# A nanobody against the helical face of a CARD domain-containing protein

The nanobody covers a mostly helical surface of a CARD domain-containing protein from the fish family Serrasalmidae, where aliphatic and aromatic side chains lie among polar and charged ones. All structures and binding effects described here are computed predictions, not experimental measurements.

Target sequence: MVSYLISCCLQSKVFAPKNFVDSIRDQLIQRVSLVMPLADVLKSKEMLQKEAYAIIKAEKTPQDKMRALYDALDTEGRAAKAAFYEALKDQNPHLVKELVNGKIMRNWGQDSACYRKQMLK

Starting nanobody: QVQLQESGGGLEQPGGSLRLSCATSGVLSDIALVGWYRQAPGKQRELVATFAYDGRTKYADFVEGRFTISRDNAKNTVYLQMNGLRPEDTAVYYCHAGRVDLNTLTPEQYWGQGTQVTVSS

Backbone model:
């Protein structure tokens, strides 16, 4: 029963893999230094076309590599974004943990519908 | 899956002090939010205090600086130091934890069984 108030905040659609991946784009651009290992996993899973992989590889900075990777993910869709999340979690586990926890805190503090539901009971 | 066990409740006089403890079965640093809620007879369960993964704390207005939430990561234990107790603080106090499973991006909430705090003249 009390879990409904907290569950509302924790059950934000942000936690679906596609929605979570979309929501953290700007932070990954700034904070991920090794982009090619992520792209390599996607290529090996056939979630990244040869042409997109070449574009990512050609970019000079990690930031531009990540931007190009996201362009490719937006084209490939949900399955590629789920595979990207798995690769990101495997290769950057502390960053993923921080970003997930940050979404919980943002939802708790900023979601007025969740806050109002917590107060209503 | 996280198990929570409260202790430290009891009978106290107005102006007295109690320290509540909540032992967790999981690694406390893997939990996004821990906190204390209370429920008096005939009333709704209400937030008392929270401690976030990044060290931020939040207190309900009725606490008025009398309670302090803290944690000991080495012991996987969360505390609520309750000073200046008043009769209106009489309630069952519940420990709560919120996290997201990083493998499934599934939000999870956990509650302890509660510990009774009674403040009477």
């Amino acid at each position: 029963m009390v879990s409904y108030l907290i569950s509302c905040c924790l059950q934000s659609k942000v936690f679906a893999p596609k929605n979570f991946v979309d929501s953290i784009r700007d932070q990954l651009i700034q904070r991920v230094s090794l982009v090619m290992p992520l792209a390599d996993v996607l290529k090996s899973k056939e979630m990244l076309q040869k042409e997109a992989y070449a574009i990512i590889k050609a970019e000079k900075t990690p930031q531009d590599k990540m931007r190009a990777l996201y362009d490719a993910l937006d084209t490939e869709g949900r399955a590629a974004k789920a595979a990207f999340y798995e690769a990101l979690k495997d290769q950057n586990p502390h960053l993923v943990k921080e970003l997930v926890n940050g979404k919980i805190m943002r939802n708790w503090g900023q979601d007025s519908a969740c806050y109002r539901k917590q107060m209503l009971k | 899956q996280v198990q929570l066990q409260e202790s430290g409740g009891g009978l106290e006089q107005p102006g007295g002090s109690l320290r509540l403890s909540c032992a967790t079965s999981g690694v406390l640093s893997d939990i996004a939010l821990v906190g204390w809620y209370r429920q008096a007879p005939g009333k709704q369960r209400e937030l008392v205090a929270t401690f976030a993964y990044d060290g931020r704390t939040k207190y309900a207005d009725f606490v008025e600086g009398r309670f302090t939430i803290s944690r000991d990561n080495a012991k996987n234990t969360v505390y609520l130091q309750m000073n200046g107790l008043r009769p209106e603080d009489t309630a069952v106090y519940y420990c709560h934890a919120g996290r997201v499973d990083l493998n499934t991006l599934t939000p999870e909430q956990y509650w302890g069984q509660g510990t009774q705090v009674t403040v009477s003249s």

Numbering runs sequentially along each chain rather than by an antibody scheme. Residues belong to the nanobody unless assigned to the target.

At the start, CDR3 lays Val100, Leu102 and Leu105 across a patch that includes target Phe15, Phe20, Tyr85 and Val100, while Asn103 hydrogen-bonds to target Lys89. In CDR1, Asp30 forms a salt bridge with target Lys97, and CDR2 rests on target Met105. Each round mutates the current lead, initially this starting design.

## The loops around target Asn101, Ile104 and Met105

Round 1, p.Ala52Ile/p.Tyr53Leu/p.Val100Phe/p.Asn103Gln, ranks far worse than the start. The original residues touch target Met105, Phe15 and Lys89, among others, but the variant cannot be placed reliably, so its contacts are unknown. Phenylalanine may crowd the space that Val100 fills, though no single mutation can be blamed.

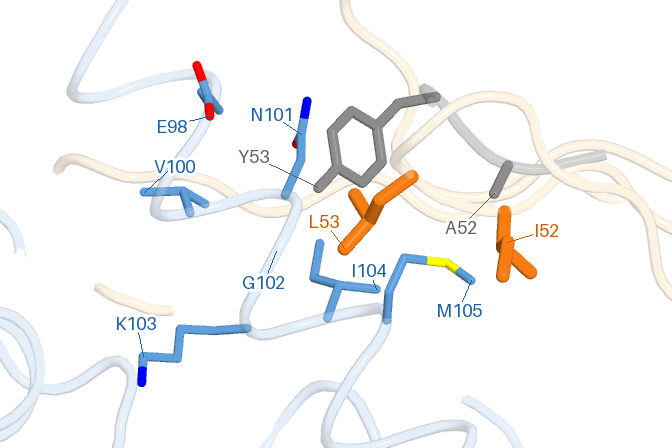
Mutations p.Tyr53Leu/p.Ala52Ile are overlaid on the earlier pose near target Asn101 and Met105, with old side chains gray, new ones orange and target residues blue. Dashes in these pictures mark polar contacts in a single prediction; the text follows the consensus of the predictions, so the two can differ.

Round 2 introduces p.Ala32Thr/p.Pro107Val and scores above the start, becoming the current lead. Thr32 keeps alanine's packing against target Asn101 and Ile104 and adds a hydrogen bond to that asparagine. Val107 retains target Leu10 and trades target Gln11 for Ile104, plausibly a better partner for a nonpolar side chain. The nanobody shifts, bringing Thr106 to target Ser12 and parting Arg45 from target Val2.

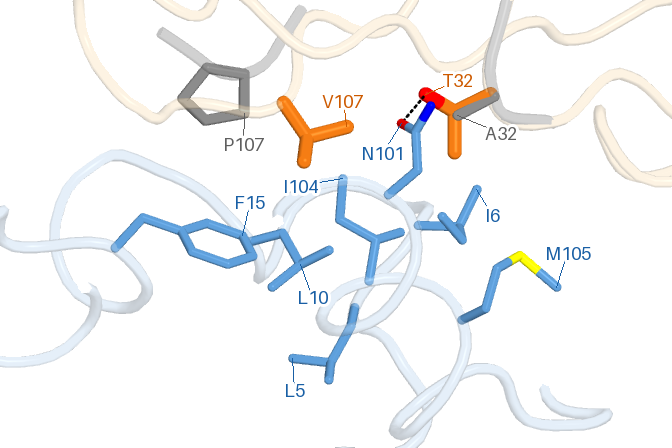
Mutations p.Pro107Val/p.Ala32Thr near target Leu10, Asn101 and Ile104, with the old binder overlaid on the new pose.

In round 3, p.Ala52Tyr/p.Tyr53Leu/p.Gly98Val/p.Thr106Leu is predicted to improve binding and is carried forward. Val98 reaches target Trp108, where glycine has no side chain to offer. Position 52 keeps target Met105 but leaves Trp108, position 53 keeps target Asn101 but leaves Met105, and position 106 releases target Ser12. In the adjusted pose, Asp54 meets target Met105 and Gln109 meets target Trp108. The new cover on this tryptophan may outweigh the losses.

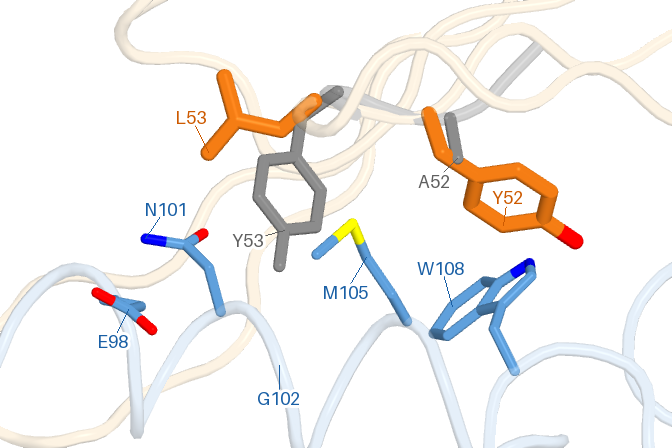
Mutations p.Tyr53Leu/p.Ala52Tyr beside target Asn101, Met105 and Trp108.

Round 4, p.Tyr52Gly/p.Leu106Val, ranks about level with the current lead and is not kept. Packing on target Met105 fades to a graze at position 52, while position 106, previously free, brushes target Gln11, Lys13 and Val14. A shift lets Leu33 reach target Met105 and Tyr37 hydrogen-bond to target Trp108, perhaps compensating for the missing ring.

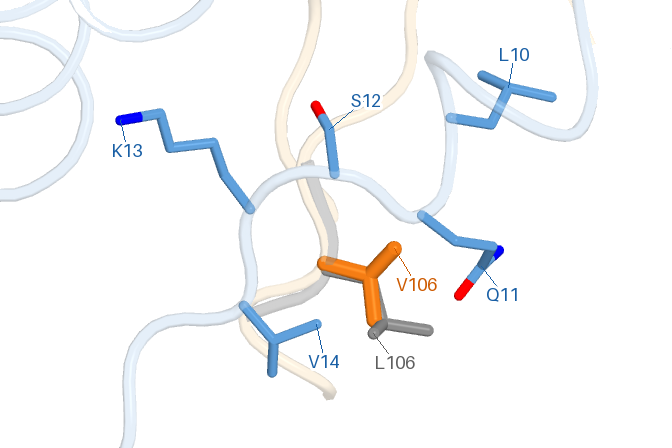
Mutation p.Leu106Val alongside target Gln11, Lys13 and Val14.

## CDR3 between target Leu10 and Tyr85

With p.Asp54Val/p.Leu102Arg/p.Leu105Tyr/p.Leu106Asn, round 5 scores far below the current lead. No trustworthy pose emerges. In the lead, Asp54 touches target Met105, Leu102 lies against target Lys97 and Val100, and Leu105 against target Pro17, Tyr85 and Val100. Arginine beside a lysine, or a bulky phenol in a leucine's place, could each be disruptive.

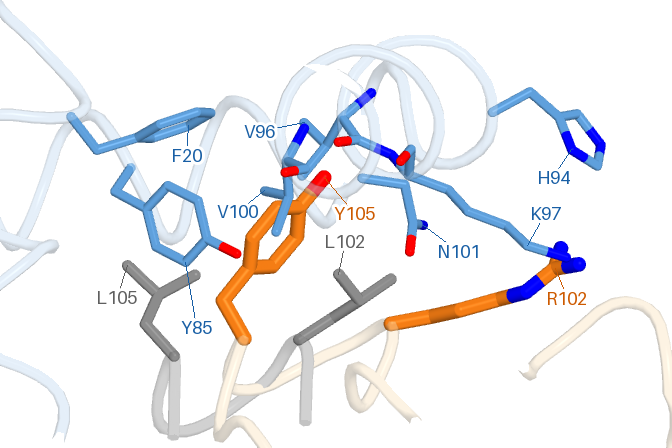
Mutations p.Leu105Tyr/p.Leu102Arg overlaid on the earlier pose near target Phe20, Tyr85 and Lys97.

Round 6 tests p.Arg99Thr/p.Leu106Gln, which ranks better and takes over as the current lead. Position 99 has no lasting contact before or after. Gln106 only skims target Lys13 and Val14, where leucine has no steady partner, but neighbouring Leu105 gains a main-chain hydrogen bond with the backbone of target Phe15. The benefit may be indirect, arising from how the loop sits.

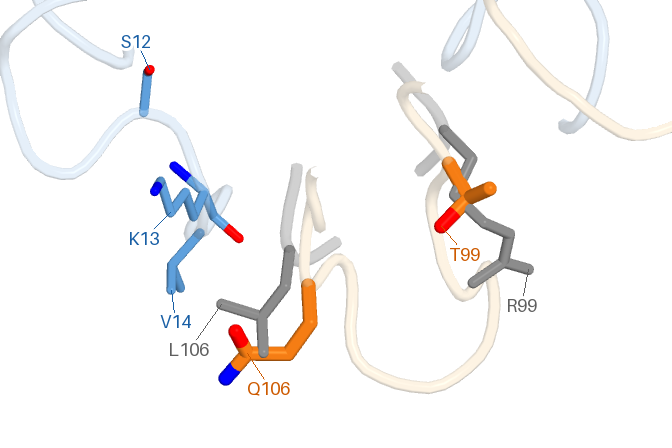
Mutations p.Leu106Gln/p.Arg99Thr with target Ser12, Lys13 and Val14.

The round 7 pair, p.Thr32Ala/p.Val107Ile, is predicted to boost binding and is adopted. Val107 touches target Lys13 and Ile104, whereas Ile107 nestles among target Ser7, Leu10, Gln11, Phe15 and Ile104, its backbone hydrogen bond moving from target Lys13 to Gln11. The extra carbon plausibly fills this site more fully. Ala32 gives up the hydrogen bond to target Asn101 but keeps its packing.

As the pose adjusts, Leu33 reaches target Ile104, Arg45 reaches target Met1, and Arg56 hydrogen-bonds to the backbone of target Met105. Leu105 loses its bond to target Phe15 and its contact with target Val100.

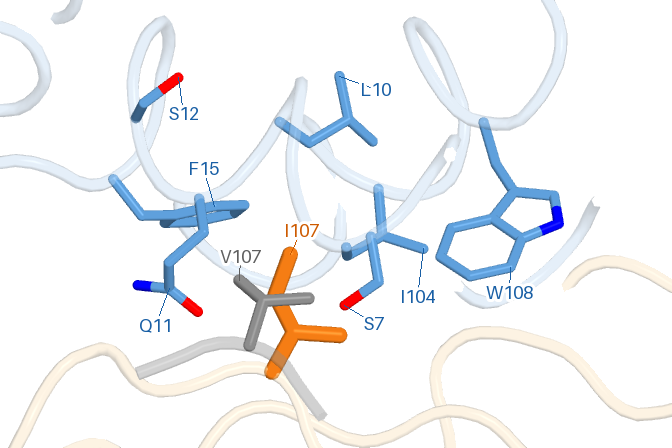
Mutation p.Val107Ile among target Ser7, Leu10, Gln11, Phe15 and Ile104.

Round 8, p.Asp54Lys/p.Leu102Ile, is predicted to impair binding severely. In the current lead, Asp54 rests on target Met105, and Leu102 combines packing on target Lys97 and Val100 with a backbone hydrogen bond to target Tyr85. The variant has no dependable placement, so the charge reversal and the altered branching both remain suspects.

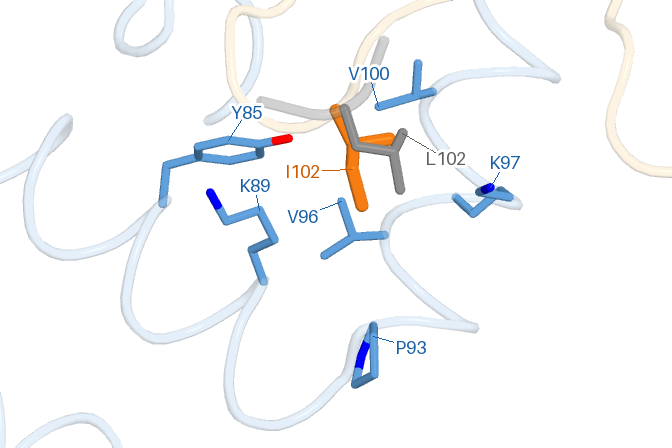
Mutation p.Leu102Ile near target Tyr85, Lys97 and Val100.

Round 9 combines p.Asp54Lys/p.Leu105Ile and ranks far worse. Leu105 normally fits against target Phe15, Pro17, Phe20 and Tyr85, but where Ile105 would sit is uncertain. Branching nearer the backbone might suit this aromatic pocket poorly, although Lys54, shared with round 8, could explain both results.

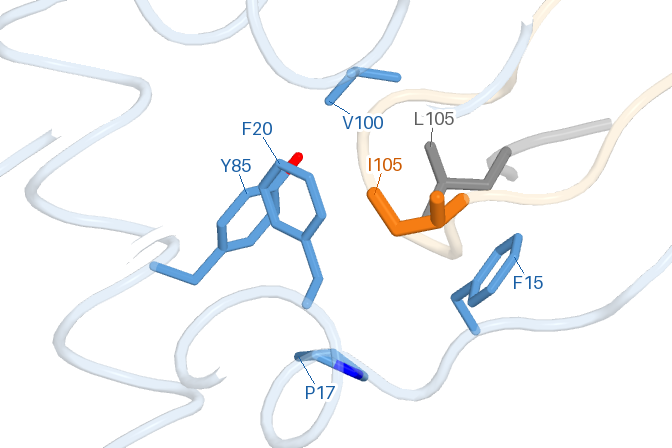
Mutation p.Leu105Ile amid target Phe15, Pro17, Phe20 and Tyr85.

In round 10, p.Asn103Asp/p.Ile107Leu scores far below the current lead. Asp103 turns the hydrogen bond with target Lys89 into a salt bridge. Leu107, however, touches only target Leu10 and Trp108, and both Leu33 and Val98 come away from target Ile104. The new charge pair apparently cannot offset the lost packing.

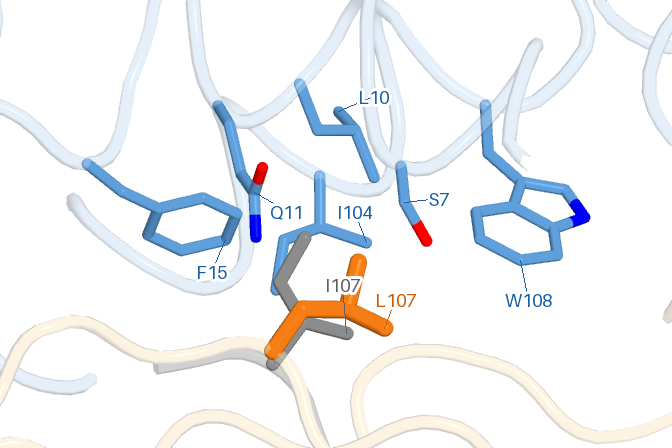
Mutation p.Ile107Leu with target Leu10, Phe15, Ile104 and Trp108.

## Around target Trp108 and the chain ends

Round 11 brings p.Arg56Asp/p.Gln109Phe, predicted to diminish binding sharply. Position 56 exchanges its hydrogen bond to the backbone of target Met105 for a salt bridge with target Arg106. Gln109 hydrogen-bonds to target Ser3, which a phenyl ring cannot do, and Phe109 lies instead against target Tyr115 and Gln118. Tyr37 and His96 also bond to target Tyr115, but Leu33 leaves target Ile104 and Trp108, seemingly a poor trade.

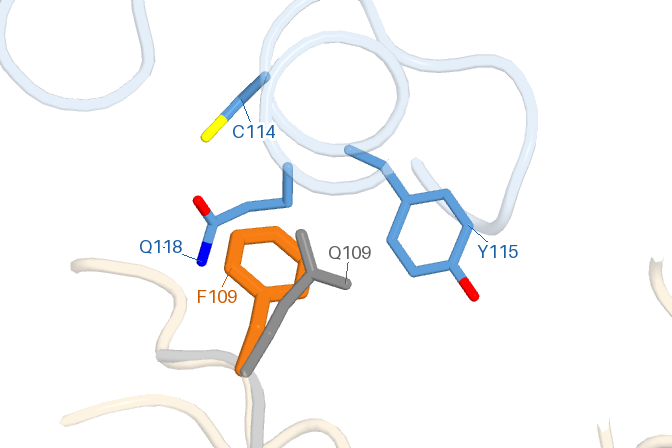
Mutation p.Gln109Phe near target Tyr115 and Gln118, with the old binder overlaid on the new pose.

For p.Asp30Ser/p.Ile107Tyr, in round 12, the design ranks far worse. Neutral Ser30 loses the salt bridge and merely grazes target Lys97. Tyr107 keeps target Ile104 and hydrogen-bonds to target Asp111, but abandons the site around target Leu10 and Phe15 as the nanobody shifts. Either the lost charge or an oversized ring could be responsible.

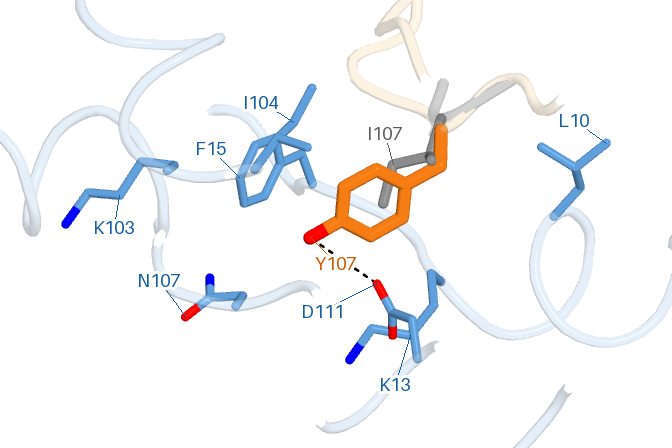
Mutation p.Ile107Tyr near target Ile104 and Asp111, with the old binder overlaid on the new pose.

Round 13, p.Leu33Tyr/p.His96Asp, scores far below the current lead. Leu33 spans target Ile104 and Trp108, while Tyr33 holds only the tryptophan. Asp96 loses histidine's faint touch on target Ser3 and Trp108. The shifted pose also separates Asp54 and Arg56 from target Met105, suggesting that the disturbance spreads to CDR2.

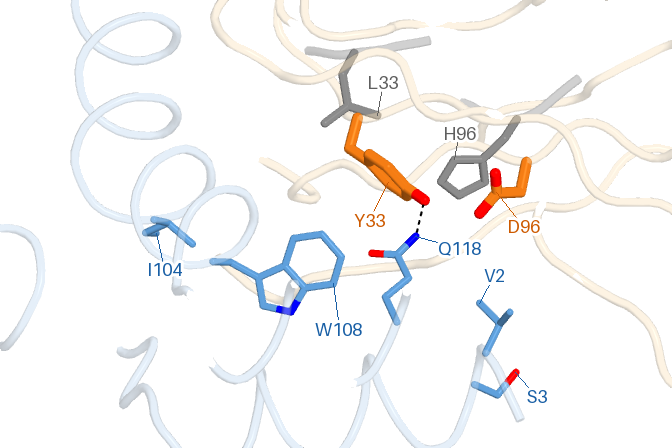
Mutations p.Leu33Tyr/p.His96Asp beside target Ser3, Ile104 and Trp108.

## CDR2 and CDR3 across the central helices

In round 14, p.Val100Ala/p.Gln106Gly is predicted to impair binding greatly. Ala100 gains backbone hydrogen bonds to target Lys97 and Asn101 but loses valine's contact with target Phe15 and Ile104. Gly106, like the glutamine, makes only glancing contact. The pose moves and Asp30 loses its salt bridge. A smaller side chain and a more flexible loop may together unseat CDR3.

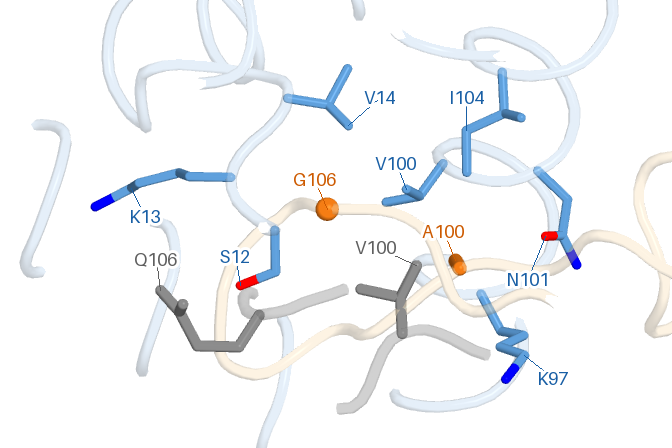
Mutations p.Val100Ala/p.Gln106Gly with target Lys13, Lys97, Val100 and Ile104.

Round 15 applies p.Tyr52Thr/p.Asp54Tyr and ranks far worse. Thr52 still touches target Met105, but Tyr54 moves from that residue to target Lys97 and Glu98. Despite gains elsewhere, Ala32 loses target Ile104 and Leu53 loses target Asn101. Since round 4 tolerates glycine at 52, position 54 is the likelier cause, though the backgrounds differ.

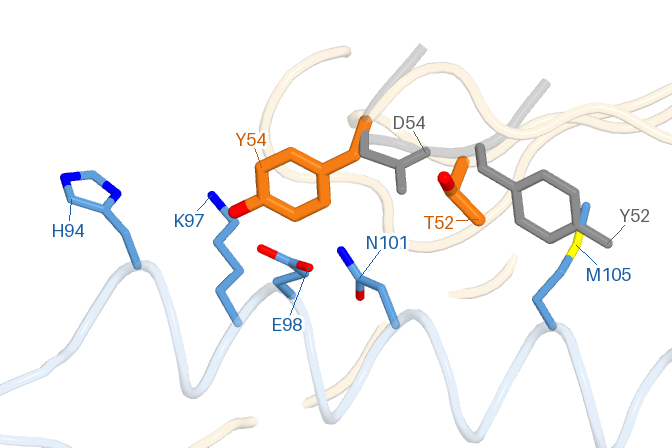
Mutations p.Asp54Tyr/p.Tyr52Thr near target Lys97, Glu98 and Met105, with the old binder overlaid on the new pose.

Round 16, p.Leu102Ala/p.Leu105Ala, is predicted to diminish binding steeply. The leucines' packing, from target Phe15 across to Lys97, disappears and the nanobody adopts a different pose. Ala102 scarcely reaches target Ala82 and Glu86, while Ala105 forms a backbone hydrogen bond with target Phe20. Methyl groups appear too small to anchor the loop in its former place.

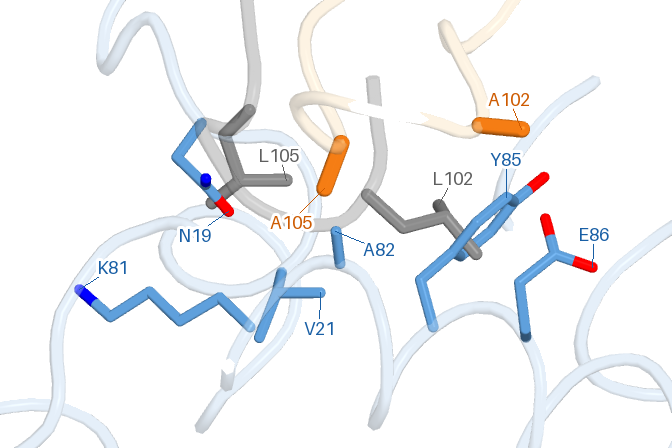
Mutations p.Leu105Ala/p.Leu102Ala near target Ala82, Tyr85 and Glu86, with the old binder overlaid on the new pose.

With p.Tyr52Phe/p.Leu53Phe, round 17 scores far below the current lead. Both positions keep their partners, with Phe52 adding target Trp108 and Phe53 adding target Glu98 and Gly102. These local contacts do not explain the drop. The cost may lie in the shifted pose, which takes Leu33 off target Ile104, Arg45 off target Met1 and Arg56 off target Met105.

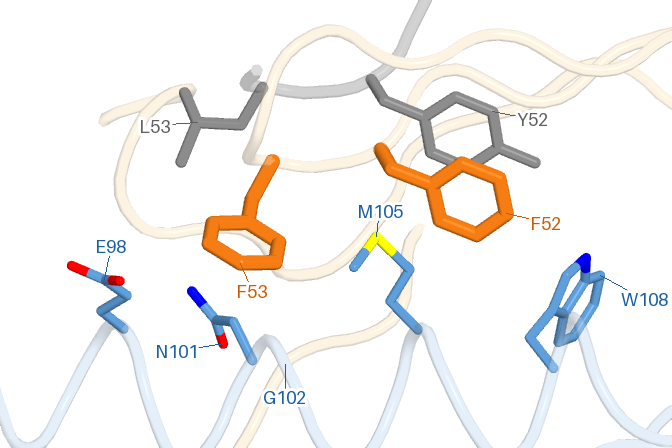
Mutations p.Leu53Phe/p.Tyr52Phe beside target Glu98, Asn101, Met105 and Trp108.

Round 18 makes p.Val98Thr/p.Asn103Arg/p.Leu105Ile/p.Ile107Phe and ranks far worse. Without a credible pose, only the old contacts offer clues. Threonine adds a hydroxyl where Val98 meets target Ile104 and Trp108, arginine puts positive charge where Asn103 meets target Lys89, and the other mutations reshape side chains that flank target Phe15.

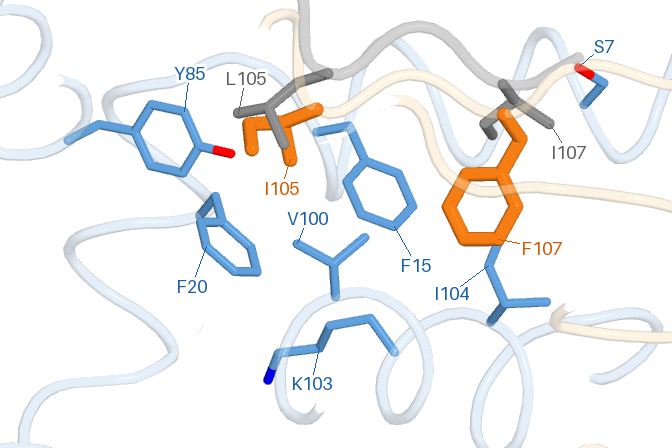
Mutations p.Ile107Phe/p.Leu105Ile overlaid on the earlier pose near target Phe15, Tyr85 and Ile104.

## The whole interface

The best design overall comes from round 7. It ranks far better than the start, has a confidently predicted interface and carries p.Ala52Tyr/p.Tyr53Leu/p.Gly98Val/p.Arg99Thr/p.Thr106Gln/p.Pro107Ile, with position 32 back at alanine.

Final nanobody: QVQLQESGGGLEQPGGSLRLSCATSGVLSDIALVGWYRQAPGKQRELVATFYLDGRTKYADFVEGRFTISRDNAKNTVYLQMNGLRPEDTAVYYCHAVTVDLNTLQIEQYWGQGTQVTVSS

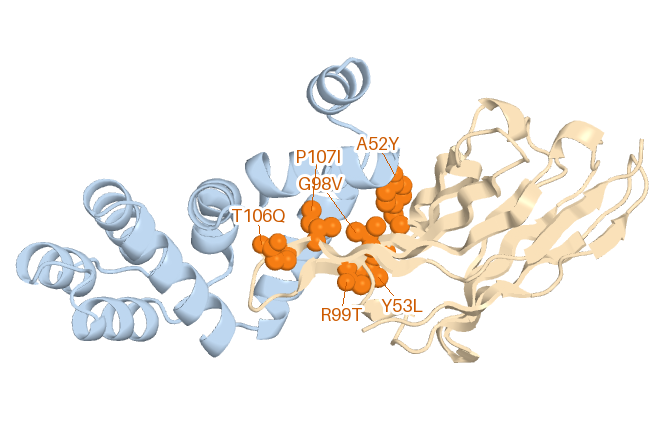
The whole final complex, with the target pale blue, the nanobody pale orange and side chains that differ from the start as orange spheres.

Every round changes several residues, so preferences at single positions are inferences. The predictions chiefly favor a closely fitting aliphatic CDR3: Leu102 against target Lys97 and Val100, Leu105 in the aromatic pocket, and Val100 on target Phe15 and Ile104. Position 107 appears to suit a nonpolar, beta-branched residue, preferably isoleucine, while Val98 joins CDR1's Leu33 in covering target Ile104 and Trp108.

Around this core, the predictions favor keeping the polar links: Asp30 to target Lys97, Asn103 to target Lys89, Gln109 to target Ser3 and Arg56 to the backbone of target Met105. They also favor Asp54, since every variant replacing it ranks far worse. Positions 32, 52 and 106 allow some variation.

The predictions argue against trimming the CDR3 anchors to alanine, swapping leucine and isoleucine at 102, 105 or 107, and placing aromatic rings or positive charges in the core. They favor preserving the packing around target Phe15 and Ile104 over gaining a salt bridge or hydrogen bond at the rim.